# Nanobody design against a Francisella integron-associated effector binding protein

The target is an integron-associated effector binding protein domain-containing protein from Francisella, possibly a single domain of it.

Target sequence: MKVVGIASKVSNDREDLLEEAWELFFNSEVLEYLNGQNISQDIISVYYEYEGDYTAPYTLLIGYEVPEPFEVPTGLNSVQIELNHQTYRVEGELPDAIIDKWQQIWADNSKKRAYKADFDRYNPIEDYAEVNVEYLK

Starting nanobody (VHH): DVQLQASGGGSVQAGGSLRLSCVASQNISRFLLLGWYRQVPGSQRERVALIAPVIISSAGSVEGRFTISRDNAKNSIYLQMNNLKPEDSAVYYCRAAATGSYWGQGTQVTVSS

Predicted structure:
């Protein structure tokens, strides 16, 4: 899966950086630069380039899944994700529902995370979200 | 084609409180970004408070005095403003975004010393 959008370096304890990343995404109107390319309207947030576990900095890319091959427009970023993820459907209102799901994942010591790339999917039409986490085999 | 109607502005003395409301013409549960912004003449709009998929926060410039909230059942977004200062005087705009971004018409807040 290839995702094209805007990347920022963030951490989970830096709410100011997370706020800035999401606002920049919506201000940039990324989909307009992808128009005419058969793009799903689902918004994808990708967590990658982890510097450690979930308490350490990582890169957050917010964008859209694109077909391949795809020429990335100047000023946008991309990430390639190998799909080997467990998917969790998120129930309830955002932001609390997605925060609660991630807290459950962080607290679950019975599974070991790969810390390569993980992603959330938001469907703005059907009002649902998914959390996608890669675990070690 | 989403319409946002902002209200609740007015004149208040410094130290006072106001609650702004923003009613959407459609279900707000599907919007990923909800926000309040403010603008004084000659300046760009400044973010005041934001709800996004993994965060809810207010800007450092309001020093924790403002709280954004939502009520999906009423299709409404709120801004509770406490301990108001003259520098908070502005037109306040609500915003809702998903694929597209929508703005309310604004409501004037005037804080006198």
């Amino acid at each position: 899966m290839k995702v094209v959008g805007i990347a920022s370096k963030v951490s989970n304890d830096r709410e100011d950086l997370l706020e800035e990343a999401w606002e920049l995404f919506f201000n940039s109107e990324v989909l307009e630069y992808l128009n005419g390319q058969n793009i799903s309207q689902d918004i994808i947030s990708v967590y990658y380039e982890y510097e450690g576990d979930y308490t350490a900095p990582y890169t957050l890319l917010i964008g859209y899944e694109v077909p391949e091959p795809f020429e990335v427009p100047t000023g946008l970023n991309s990430v390639q994700i190998e799909l080997n993820h467990q998917t969790y459907r998120v129930e309830g209102e955002l932001p609390d529902a997605i925060i609660d799901k991630w807290q459950q994942i962080w607290a679950d010591n019975s599974k070991k995370r790969a810390y390569k790339a993980d992603f959330d999917r938001y469907n703005p039409i059907e009002d649902y979200a998914e959390v996608n986490v890669e675990y070690l085999k | 084609d989403v319409q946002l109607q902002a209200s609740g502005g007015g004149s208040v003395q410094a130290g006072g409180s106001l609650r702004l409301s923003c009613v959407a013409s459609q279900n707000i549960s599907r919007f990923l970004l909800l926000g309040w912004y403010r603008q004084v003449p000659g300046s760009q709009r400044e973010r005041v408070a934001l709800i996004a998929p993994v965060i809810i926060s207010s800007a450092g410039s309001v020093e924790g005095r403002f709280t954004i909230s939502r009520d999906n059942a009423k299709n409404s977004i709120y801004l509770q403003m406490n301990n108001l200062k003259p520098e908070d005087s502005a037109v306040y705009y609500c915003r809702a975004a998903a694929t597209g971004s929508y703005w309310g018409q604004g409501t004037q807040v005037t804080v006198s010393s």

The site on the target combines a helical face (E19, W22, E23, F26, N27) with strand residues I43 and Y122, loop residues Q41, Y64 and P124, and the stretch from E93 to P95. Numbering is sequential along each chain, not an antibody scheme, and residues belong to the binder unless labeled as the target's.

All structures and binding effects here are model predictions, not laboratory measurements. Each variant is built on and compared with the current lead, initially the starting nanobody.

## L33M/R95E

L33 in CDR1 rests on target F26, and R95 in CDR3 hydrogen-bonds to target N27. Replacing both is computed to be unfavorable. M33 keeps the aromatic contact, but E95 only grazes target N27. Losing the hydrogen bond and adding negative charge near an acidic helix may both contribute.

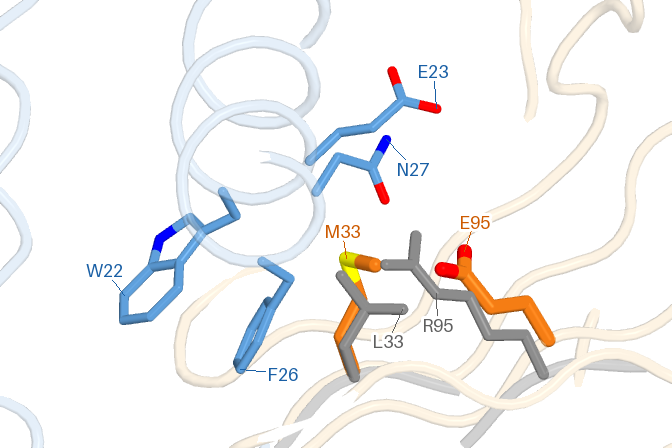
L33M/R95E beside target E23, F26 and N27, with old side chains gray, new ones orange and target residues blue. Dashes in these pictures mark polar contacts in a single prediction; the text follows the consensus of the predictions, so the two can differ.

## I55N/A97I

I55 in CDR2 lies against target L18 and E19, and A97 in CDR3 against target F26. This variant is computed to be strongly unfavorable. N55 makes only glancing contacts, while I97 stays on target F26. The hydrogen bonds from S57 to target E19 and from T99 to target Q41 disappear, as does A52's contact with target W22, so the added bulk at 97 may displace the loops.

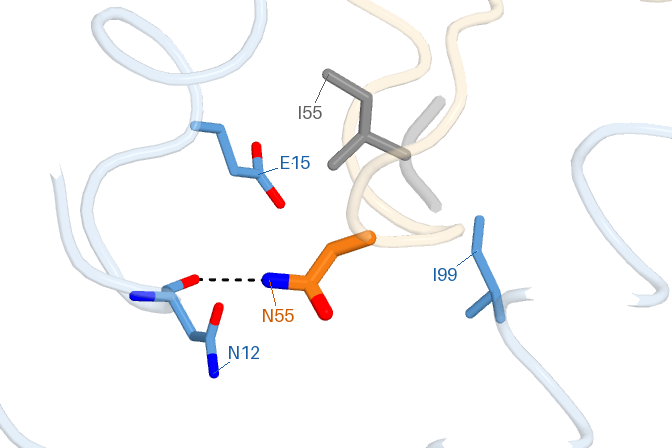
I55N near target N12, E15 and I99, with the old binder overlaid on the new pose.

## A98V/T99N

In CDR3, A98 brushes target F26, I43 and P124, and T99 hydrogen-bonds to target Q41. The pair is computed to be favorable and becomes the current lead. V98 packs against target P124. N99 touches target L31 and hydrogen-bonds to target Y64 and the backbone of target Q41. An amide can both donate and accept hydrogen bonds, which probably suits this pocket, though either replacement could contribute.

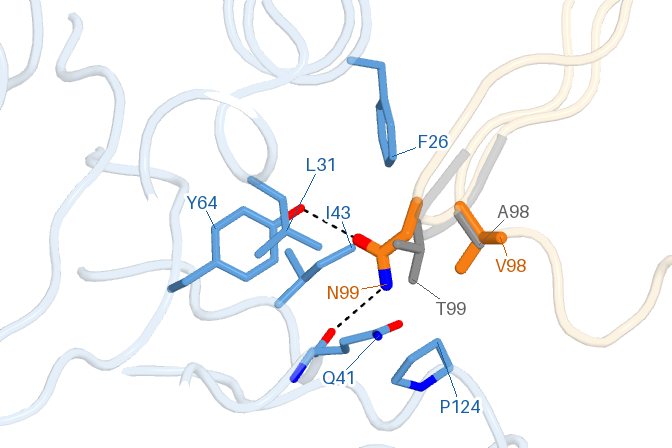
A98V/T99N among target L31, Q41, Y64 and P124.

## L32M/R95S

L32 in CDR1 sits among target F26, I43 and Y122, while R95 bonds to target N27. The computed effect is strongly unfavorable. The pose shifts: M32 trades target I43 for target W22, S95 has no stable contact, and N99 loses its backbone hydrogen bond. A new salt bridge from R30 to target D127 does not compensate. Two anchors have probably loosened together.

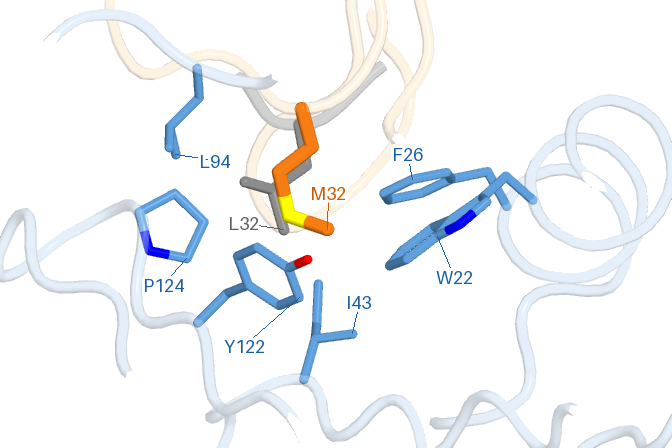
L32M with target W22, F26, I43 and Y122.

## A52L/S101D

A52 in CDR2 touches target W22, and S101 in CDR3 only skims target F26. These replacements are computed to be favorable and are carried forward in the current lead. L52 reaches both target W22 and E19, although I51 leaves target P95. D101 remains peripheral, so better filling of space by leucine is the likelier explanation.

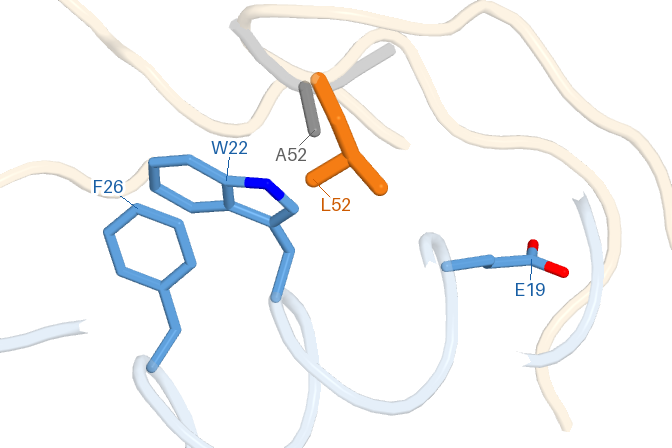
A52L beside target E19, W22 and F26.

## L32W/A97M

L32 contacts target F26, I43 and Y122, and A97 shares target F26. Enlarging both is computed to be highly unfavorable. W32 adds target P124 and M97 retains its partner, but packing is lost between Y37 and target E23 and between L52 and target E19. The extra volume may lever the binder away from the helix.

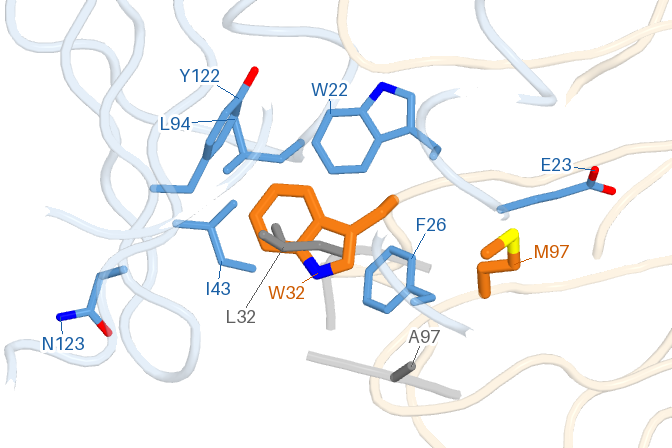
L32W/A97M with target F26, I43 and Y122.

## L50F/P53M

In CDR2, L50 lies on target E19, and P53 on target W22 and Y122. The combination is computed to be strongly unfavorable. No reliable pose emerges, so contacts cannot explain the result. One possibility is that the loop needs proline's rigidity.

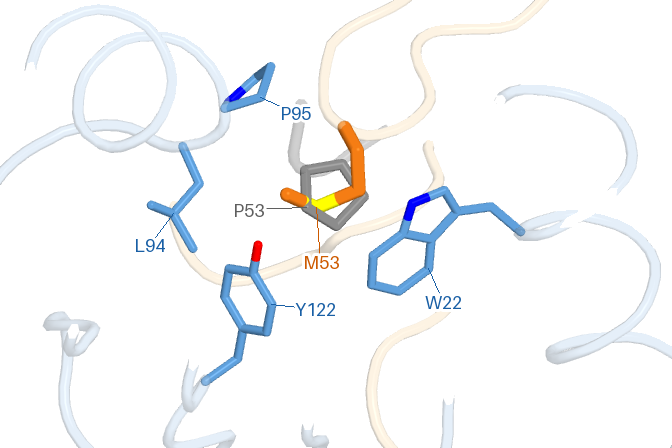
P53M near target W22, L94, P95 and Y122.

## I55F/A97I

In the current lead, I55 only grazes target E15 and P95, while A97 rests on target F26. This pair is also computed to be strongly unfavorable. F55 packs against target L18 and E19, and I97 keeps its contact, but L32 leaves target Y122 and L52 leaves target E19. A second large setback involving A97I suggests limited room at 97.

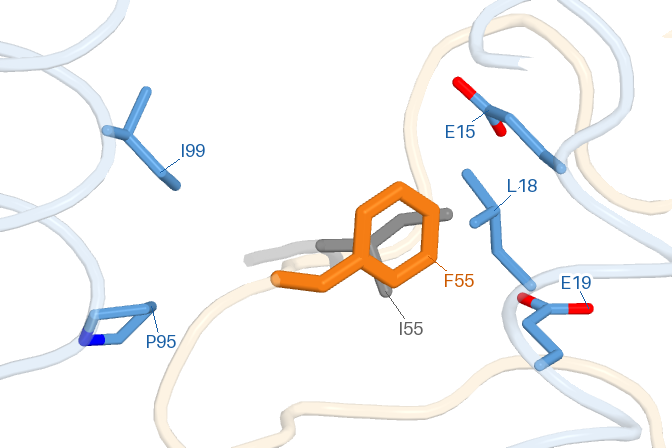
I55F with target E15, L18, E19 and P95.

## S29L/D101S

S29 in CDR1 hydrogen-bonds to target D127, and D101 lightly touches target F26. The variant is computed to be about neutral, and the current lead stays. L29 substitutes packing for the hydrogen bond, and S101 remains marginal. Both positions appear tolerant, which supports A52L as the source of the earlier gain without proving it.

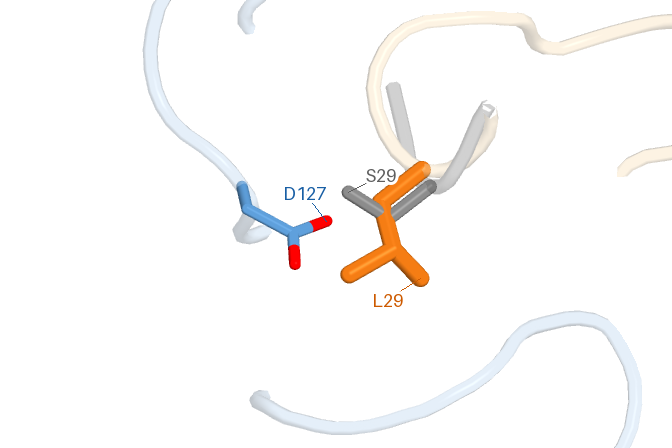
S29L next to target D127.

## L50F/N99I

L50 touches target E19, while N99 packs against target L31 and hydrogen-bonds to target Q41 and Y64. Changing them is computed to be unfavorable. F50 keeps its contact, though R47 no longer packs against target E19. I99 touches target L31, Q41 and P124, but its hydrocarbon side chain cannot replace the amide's hydrogen bonds, a likely cost.

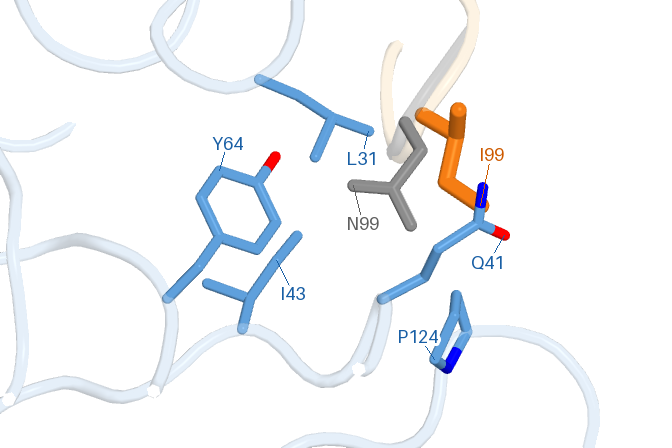
N99I among target L31, Q41, Y64 and P124.

## P53Y/N99D

P53 sits against target W22 and Y122, and N99 bonds to target Q41 and Y64. The computed outcome is strongly unfavorable. Y53 reaches target W22, L94, I98 and D120 but gives up target Y122. D99 touches only target P124. Aspartate lacks asparagine's side-chain donor, which may explain the vanished hydrogen bonds.

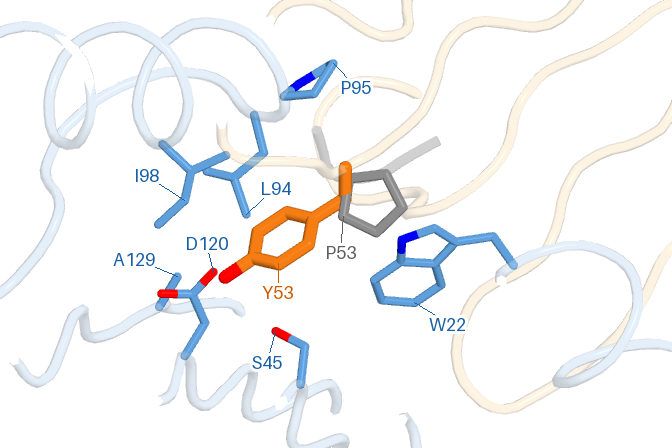
P53Y with target W22, L94, I98 and D120.

## L50H/S57H

Both CDR2 residues meet target E19, L50 by packing and S57 by a hydrogen bond. Two histidines are computed to be unfavorable. Each hydrogen-bonds to target E19, but framework Y37 loses target E23, and R47 loses its packing on target E19. The rings probably crowd the existing polar network.

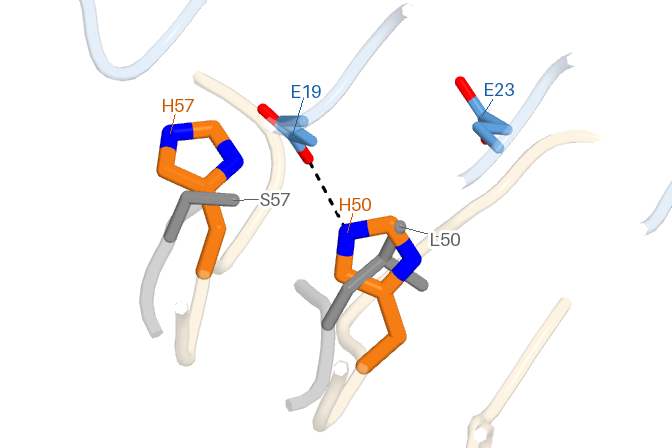
L50H/S57H facing target E19 and E23.

## L52F/N99D

L52 lies against target E19 and W22, and N99 links target Q41 and Y64. Together, these replacements are computed to be highly unfavorable. F52 keeps leucine's partners, while D99 again retains only a contact with target P124. The repeated loss of hydrogen bonds implicates N99D, although phenylalanine may also fit poorly.

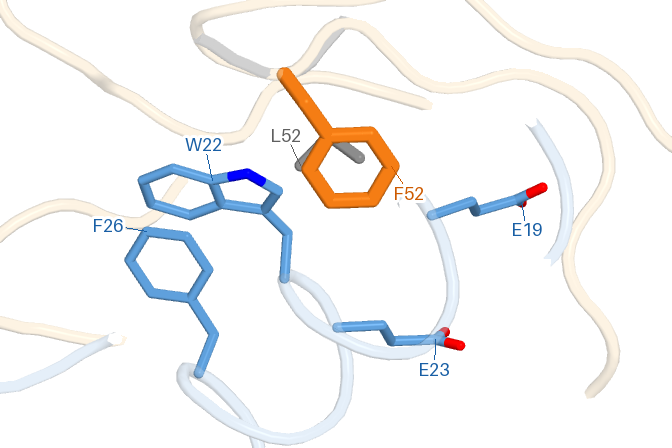
L52F beside target E19, W22 and F26.

## L32S/I55Y

L32 packs among target F26, I43 and Y122, whereas I55 skims target E15 and P95. This variant is computed to be strongly unfavorable and yields no dependable pose. With no contacts to interpret, removal of a hydrophobic anchor at 32 is only a plausible cause.

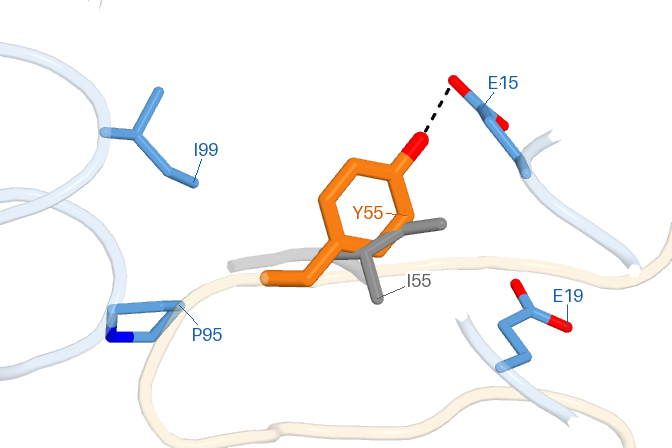
I55Y near target E15, E19, P95 and I99.

## I55N/V98S

I55 has only light contacts with target E15 and P95, and V98 rests on target P124. The change is computed to make little difference, leaving the current lead in place. Both new side chains merely brush the target, while framework R70 gains a salt bridge to target D96. Tolerance of N55 casts further suspicion on A97I in the earlier pairing, although the background differs. Tolerance of S98 hints that T99N mattered more than A98V.

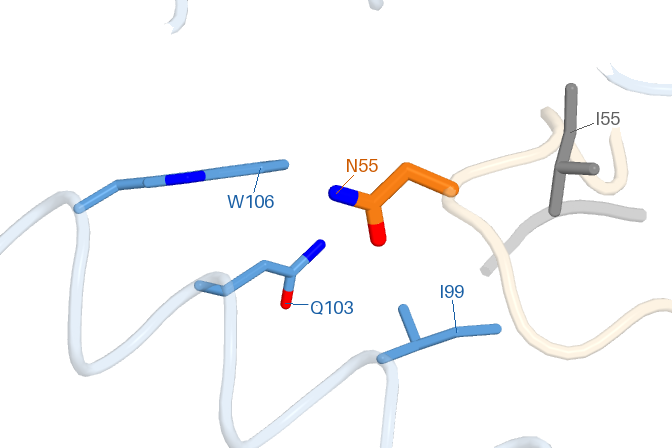
I55N near target I99, Q103 and W106, with the old binder overlaid on the new pose.

## The resulting design

The best design overall carries A52L/A98V/T99N/S101D. It is computed to be much more favorable than the starting nanobody, and its interface is predicted with confidence.

Final sequence: DVQLQASGGGSVQAGGSLRLSCVASQNISRFLLLGWYRQVPGSQRERVALILPVIISSAGSVEGRFTISRDNAKNSIYLQMNNLKPEDSAVYYCRAAVNGDYWGQGTQVTVSS

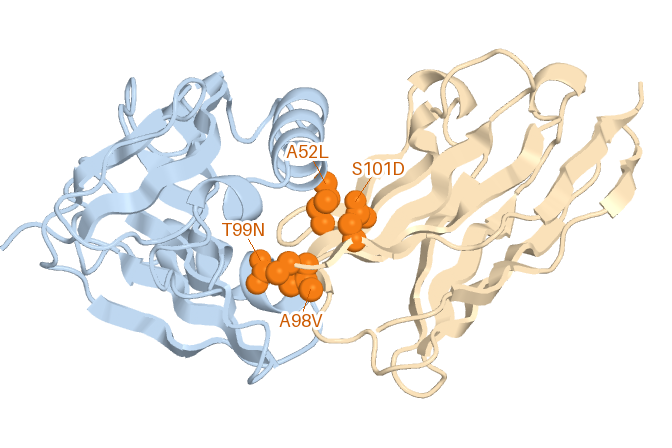
The final complex, with the target pale blue, the binder pale orange and side chains that differ from the start as orange spheres.

## What the target wants from a binder

The predictions favor modestly sized nonpolar side chains on the hydrophobic patch formed by target W22, F26, I43 and Y122: leucine at 32, 33 and 52, proline at 53 and alanine at 97. Around it, they favor specific polar partners. N99 serves target Q41 and Y64, R95 serves target N27, and Y37, R47 and S57 meet target E19 and E23, with L50 packed alongside. Framework R70 and N72 hold the edge at target E93 and L94.

Positions 29, 98 and 101 appear more flexible, and 55 tolerates asparagine in the final background. Because replacements come in pairs, these individual preferences remain inferences. The predictions argue against extra bulk at 32, 50, 53 or 97, against losing the arginine at 95 or the amide at 99, and against adding contacts that displace the network on the target's acidic helix.